Client: The target is a chemosensory protein from Obtectomera: MTENNKYLGNIGVLPETLATACGRCNPKQKTIVRKLLLGIRSKSEPRFLELLDKYNPDRSNRDALYAFLVTGA

The starting binder is a nanobody, numbered sequentially along its chain: EVQLQASGGGFVQPGGSLRLSCAASGSISKFFALGWFRQAPGKEREFVSAIVTFDGGLSYYADSVKGRFTISRDNSKNTVYLQMNSLRAEDTATYYCAPANGPGDYGPKDYWGQGTQVTVSS

Folding the sequences together gives this model.
Amino acid sequence: MTENNKYLGNIGVLPETLATACGRCNPKQKTIVRKLLLGIRSKSEPRFLELLDKYNPDRSNRDALYAFLVTGA
Amino acid sequence: EVQLQASGGGFVQPGGSLRLSCAASGSISKFFALGWFRQAPGKEREFVSAIVTFDGGLSYYADSVKGRFTISRDNSKNTVYLQMNSLRAEDTATYYCAPANGPGDYGPKDYWGQGTQVTVSS
């Protein structure tokens, strides 16, 4: 059973993490995911927004994702 | 490196209002979000409010301040504001502005500076 796309290892491109606002993450994963996503946005806000639009195109989860990034909740 | 400076504190009676300002030396959109944090003597630092600096500017509040405090931003002036209404004695603290980078990670202490004192006393 292959775990090539385990969201621990590739969080910046993993659809599930972006779609669920890290809803299935444990505390260690939340720290890693938050740092990765904030790092992506720090390098290029347009690329960050493109990534979000790809995995949450209807923006239904945008507020939850931003709350996760801001507060960790 | 962008520097942040909190100001606008003072003495008020319970029920009073104050408006805090967080002036940045450069574009606030460099940060994903900026927040207000406070620390009373002998207490841990606590989250008060944060605002996303782009993409609609979503705002977040600690439960203890919801309905009384309003965070806002003006990117053209590189400034974030905290309007504090219906102030209570328990709001007495030094208030700091800093990047909002998740739970317990409020950015490097370099951003916290001196803060601004808010004292609510009858």

How does it sit?

Consultant: It lies against a mostly helical surface. Its Phe32 in CDR1 and Phe54 in CDR2 share the target's Phe48 and Tyr66, while CDR3 meets the target's C-terminal tail. All structures and outcomes here are computed and would take experiments to confirm.

Client: What about Phe54 to Ile?

Consultant: The ring rests on target Arg41, Glu45, Phe48, Leu49 and Tyr66. With Ile the modelled interface deteriorates, and no reliable pose emerges. A smaller, branched side chain probably cannot cover that broad patch.

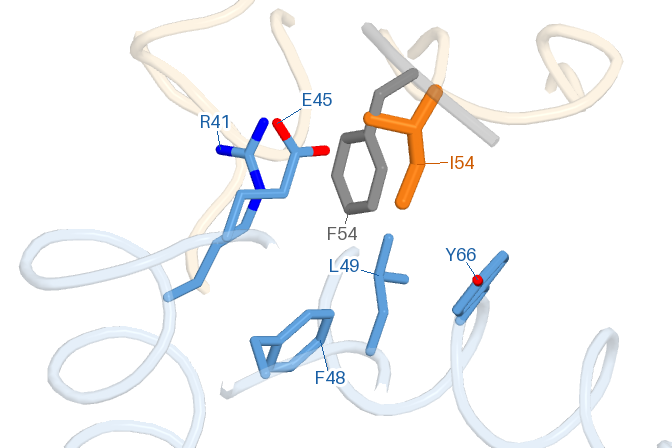
Phe54 to Ile near target Arg41, Phe48 and Tyr66, with the old side chain gray, the new one orange and target residues blue. In every panel, a dashed line is a polar contact in that particular model; a bond that most other predictions lack is treated as absent in the text.

Client: Leu58 to Pro, with Asn101 to Asp?

Consultant: Leu58 in CDR2 lies against target Asp63 and Tyr66; Asn101 in CDR3 grazes target Arg34, Leu38, Leu69 and Val70. The predicted effect is negative, and the placement uncertain. Proline may distort CDR2, though the pair cannot be separated.

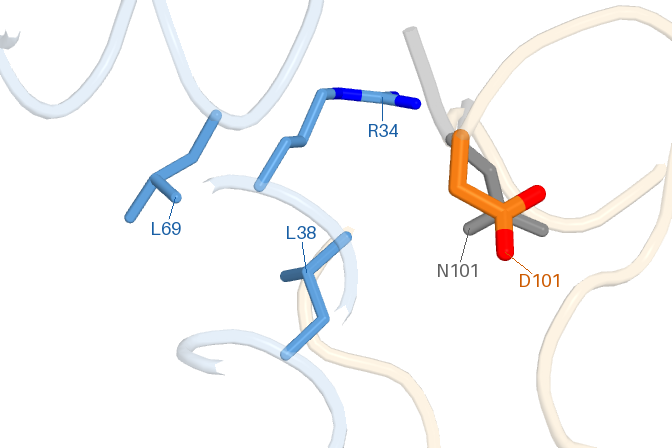
Asn101 to Asp near target Arg34, Leu38 and Leu69.

Client: Ala33 to Tyr, plus Phe54 to Asn?

Consultant: Ala33 in CDR1 just brushes target Val70, and Phe54 covers the patch around target Phe48. This is a far poorer predicted binder, with no dependable pose. Crowding at 33, lost nonpolar surface at 54, or both could be responsible.

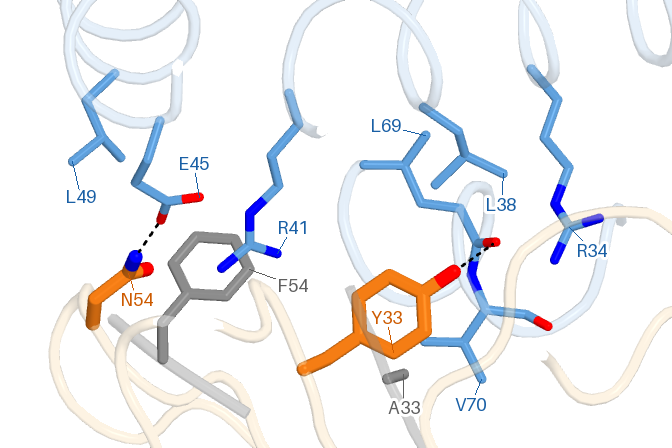
Ala33 to Tyr and Phe54 to Asn near target Arg41, Leu49 and Val70.

Client: Asp105 to Tyr?

Consultant: This CDR3 aspartate has no lasting contact with the target. Predicted binding is essentially unchanged. The tyrosine reaches target Val70 and Thr71, but that extra packing apparently adds little, so the starting design remains the incumbent, our best so far.

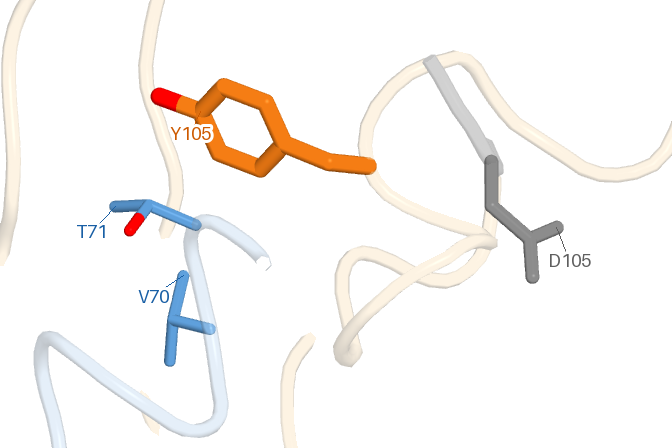
Asp105 to Tyr near target Val70 and Thr71, with the old binder laid onto the new pose.

Client: Ser29 to Glu?

Consultant: Ser29 in CDR1 has a backbone hydrogen bond to target Arg41. The substitution is expected to hurt, and the pose becomes uncertain. Glutamate could pair with that arginine, but nearby target Glu45 may repel it.

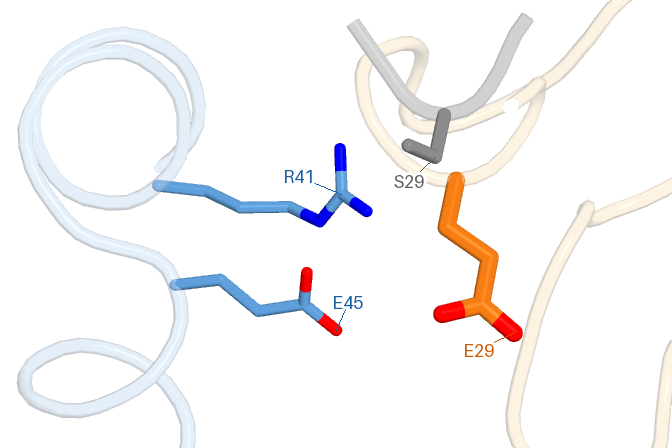
Ser29 to Glu near target Arg41 and Glu45.

Client: Phe32 to Trp, with Gly102 to Leu?

Consultant: Phe32 nestles among target Leu38, Phe48, Tyr66, Leu69 and Val70, while Gly102 in CDR3 hydrogen-bonds to target Val70, backbone to backbone. The pair is predicted to impair binding and yields no trustworthy pose. Tryptophan may overfill the hydrophobic site, though leucine could also contribute.

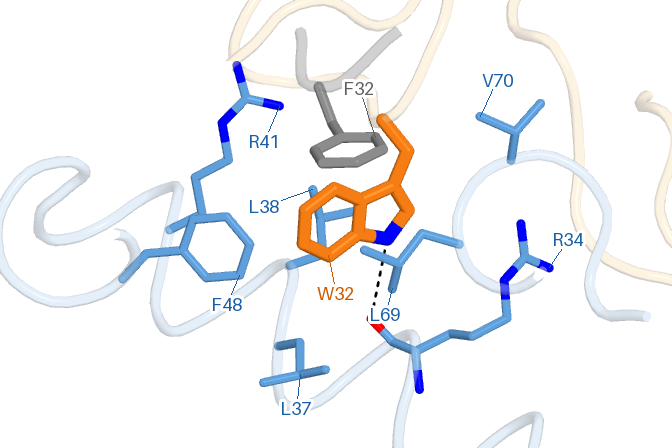
Phe32 to Trp near target Leu38, Phe48 and Leu69.

Client: Pro103 to Tyr?

Consultant: This CDR3 proline sits against target Arg34, Thr71 and Gly72. The predicted effect is neutral, and the incumbent stays. Tyrosine finds no stable partner, suggesting that the proline's packing is dispensable.

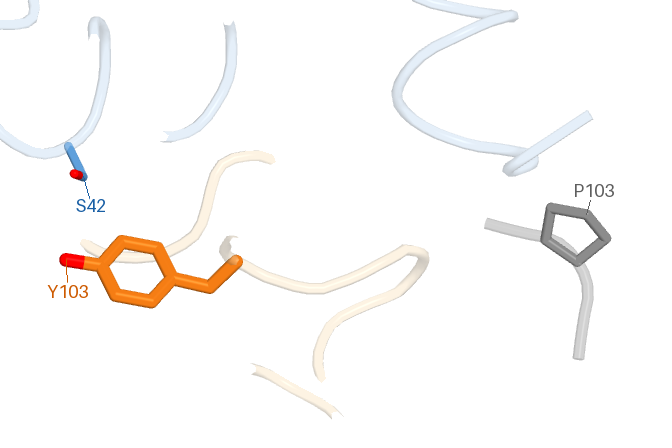
Pro103 to Tyr with target Ser42, the old binder laid onto the new pose.

Client: Ser29 to Thr, with Pro103 to Asp?

Consultant: Those are the residues bonding to target Arg41 and packing beside target Arg34, respectively. The modelled interface improves, making this variant the incumbent. Thr29 keeps the backbone bond, while Asp103 only skims Arg34. Opposite charges may help, but the contacts do not clearly explain the gain, and neither substitution can be credited alone.

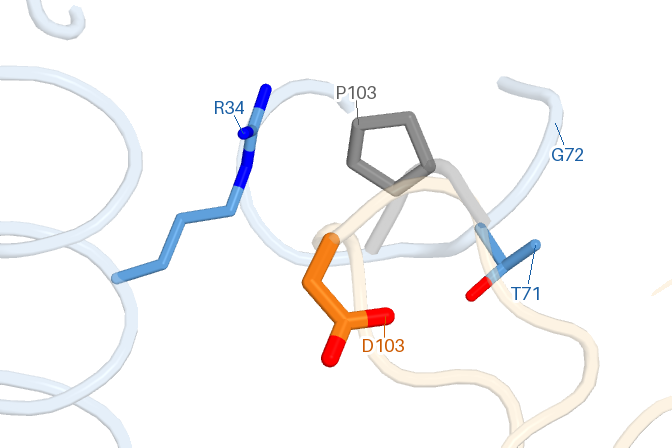
Pro103 to Asp near target Arg34, Thr71 and Gly72.

Client: Gly102 to Glu?

Consultant: In the incumbent, the glycine's backbone bonds to that of target Leu69. The predicted effect is strongly negative. Glutamate loses the bond and hardly touches target Arg34, and the binder's Phe32 loses target Phe48. An acid here may sit badly near the tail's backbone carbonyls, unseating the loop.

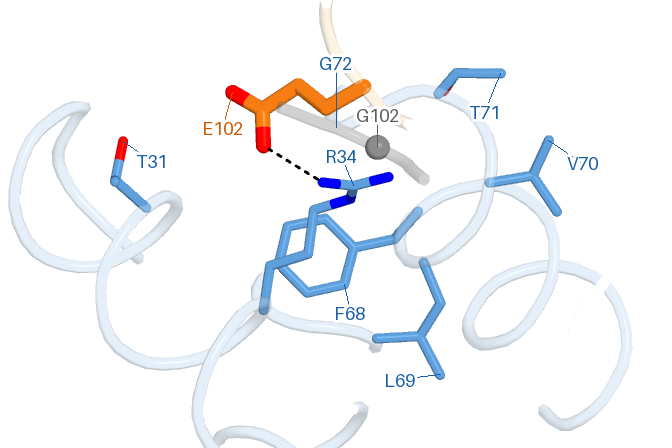
Gly102 to Glu near target Arg34, Leu69 and Val70.

Client: Asp55 to Val, with Gly102 to Lys?

Consultant: Asp55 in CDR2 forms salt bridges with target Arg59 and Arg62, hydrogen-bonds to target Tyr66 and touches target Leu49. Gly102 holds the Leu69 backbone. Together the substitutions are expected to hurt badly, leaving no credible pose. Valine cannot make those polar side-chain bonds, a plausible cause, but lysine's share is unknown.

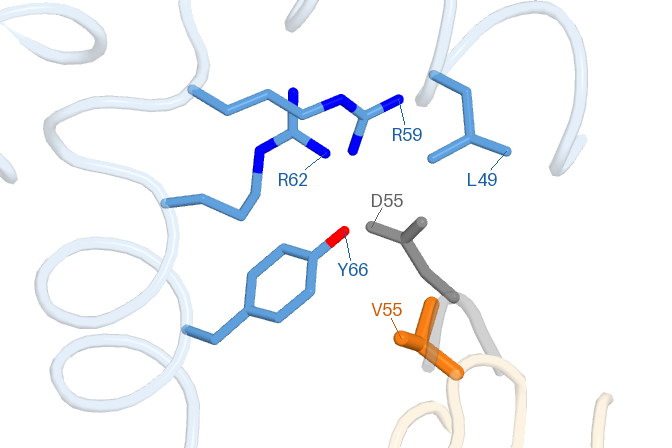
Asp55 to Val near target Arg59, Arg62 and Tyr66, with the variant laid onto the earlier design's pose.

Client: Ala33 to Phe, plus Asn101 to Arg?

Consultant: Ala33 now packs against target Val70, and Asn101 has a backbone hydrogen bond to target Thr71. The modelled interface deteriorates sharply, and the binder's position is unresolved. Both variants with a ring at 33 fare badly, hinting at limited room, though each carries another substitution.

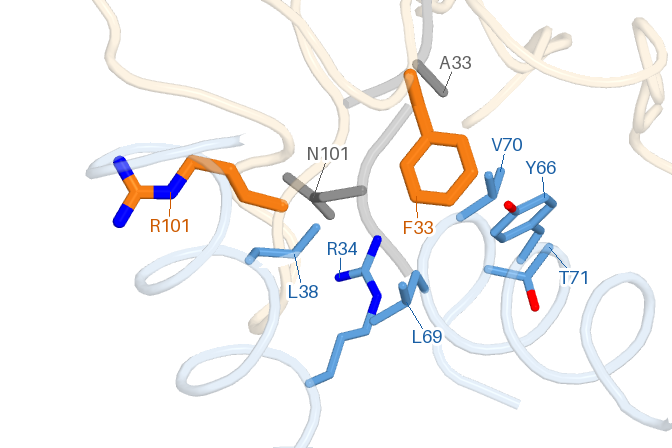
Ala33 to Phe and Asn101 to Arg near target Arg34, Val70 and Thr71.

Client: Gly102 to Asp, with Asp103 to Ala?

Consultant: Gly102 bonds to target Leu69, and Asp103 lightly touches target Arg34. The result is a poorer predicted binder. Asp102 gives up the backbone bond for a glancing contact with Arg34, while Ala103 meets target Leu38. As with glutamate, an acid at 102 seems unsuitable, though losing the charge at 103 may also matter.

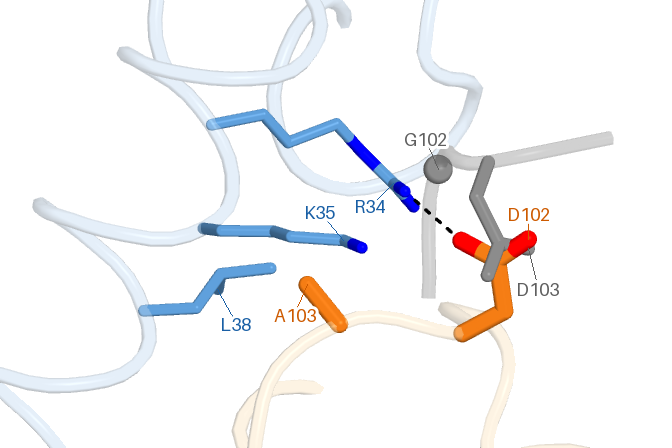
Gly102 to Asp and Asp103 to Ala near target Arg34, Lys35 and Leu38, with the old binder laid onto the new pose.

Client: Leu58 to His, with Asn101 to Asp?

Consultant: Leu58 leans on target Asp63 and Tyr66, and Asn101 bonds to target Thr71. This pair is predicted to improve binding, and both substitutions join the incumbent. His58 keeps the packing, adds target Arg62 and hydrogen-bonds to Asp63, which leucine's side chain cannot do. Asp101 retains its bond. The binder's Tyr60 also gains contact with Asp63, and its Gly102 a backbone-to-backbone bond with Thr71. Asp101 appeared earlier alongside Pro58, which casts suspicion on that proline, although the background differed.

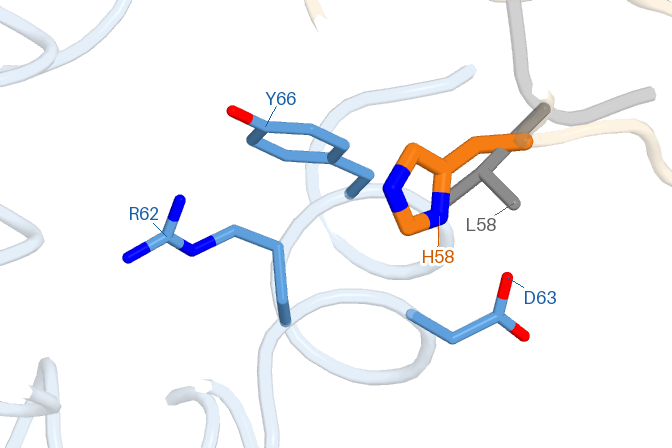
Leu58 to His near target Arg62, Asp63 and Tyr66.

Client: Gly102 to Arg?

Consultant: The glycine now has backbone bonds to both target Leu69 and Thr71. The predicted effect is positive, so this becomes the incumbent. Arg102 keeps the Leu69 bond and packs along target Arg34, Leu69, Val70 and Thr71, though the Thr71 bonds from binder positions 101 and 102 disappear. The added packing apparently outweighs that loss and the like charge of Arg34, which the binder's neighboring aspartates may soften.

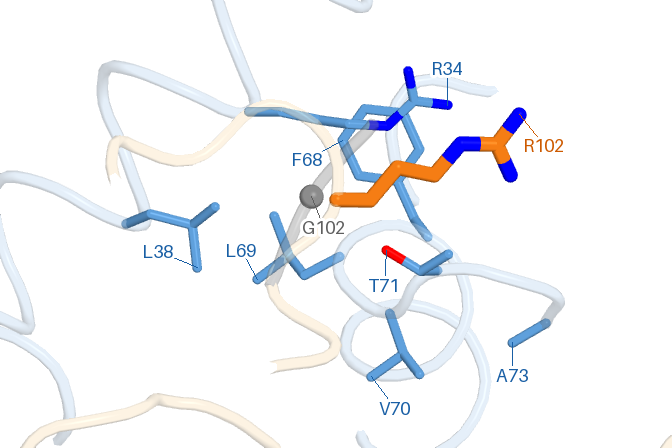
Gly102 to Arg near target Arg34, Leu69, Val70 and Thr71.

Client: Phe54 to Gln, with His58 to Ile?

Consultant: Phe54 contacts target Arg41, Glu45, Phe48 and Tyr66; His58 contacts target Arg62, Asp63 and Tyr66. The variant is a much poorer predicted binder. Gln54 hydrogen-bonds to Arg41 and Tyr66 but loses Glu45 and Phe48, and Ile58 merely packs against Asp63. The binder's framework Phe37 and Phe47 also lose the target's tail. New hydrogen bonds seem unable to make up for these losses.

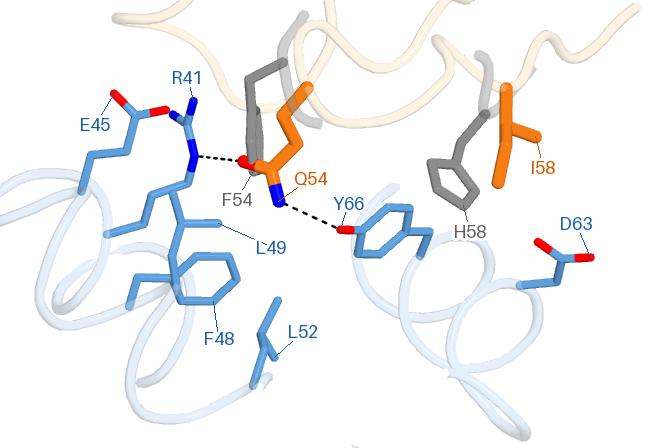
Phe54 to Gln and His58 to Ile near target Arg41, Phe48, Asp63 and Tyr66.

Client: Lys30 to Asn, with Phe32 to Leu?

Consultant: Lys30 in CDR1 only grazes target Arg41, whereas Phe32 fills the hydrophobic site around target Leu38, Phe48 and Leu69. The pair is expected to hurt greatly, and no convincing pose remains. Leucine probably underfills the site, although Asn30 cannot be excluded.

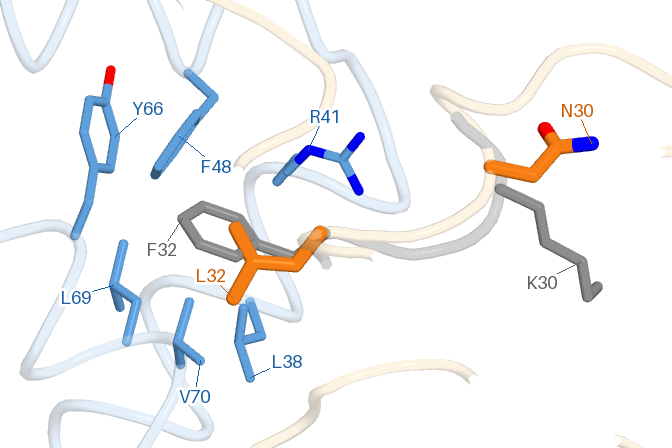
Phe32 to Leu and Lys30 to Asn near target Leu38, Arg41, Phe48 and Leu69.

Client: Which design is best overall?

Consultant: The one carrying Ser29 to Thr, Leu58 to His, Asn101 to Asp, Gly102 to Arg and Pro103 to Asp. It is a far better predicted binder than the start, with a confidently modelled interface in which its Asp103 forms a salt bridge with target Arg34.

Its sequence is: EVQLQASGGGFVQPGGSLRLSCAASGSITKFFALGWFRQAPGKEREFVSAIVTFDGGHSYYADSVKGRFTISRDNSKNTVYLQMNSLRAEDTATYYCAPADRDGDYGPKDYWGQGTQVTVSS

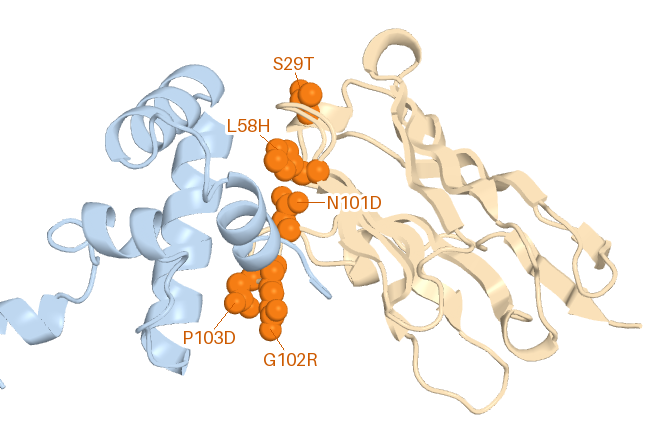
The whole final complex, target pale blue and binder pale orange, with side chains that differ from the start as orange spheres.

Client: So what does this target want?

Consultant: The predictions favor phenylalanines at binder positions 32 and 54, covering the surface around target Phe48 and Tyr66. Beside them, they favor an acid at 55 for target Arg59 and Arg62, and histidine at 58 for target Asp63, with framework Tyr60 packing alongside. The binder's backbone at 29 and 31 holds target Arg41. In CDR3, they favor arginine at 102, lying along the target's tail with its backbone bonded to Leu69, flanked by aspartates at 101 and 103.

They disfavor isoleucine at 54 and glutamate at 29 or 102. On the weaker evidence of paired substitutions, they also argue against resizing Phe32, rings at 33, polar residues at 54, valine at 55, proline or isoleucine at 58, and aspartate at 102.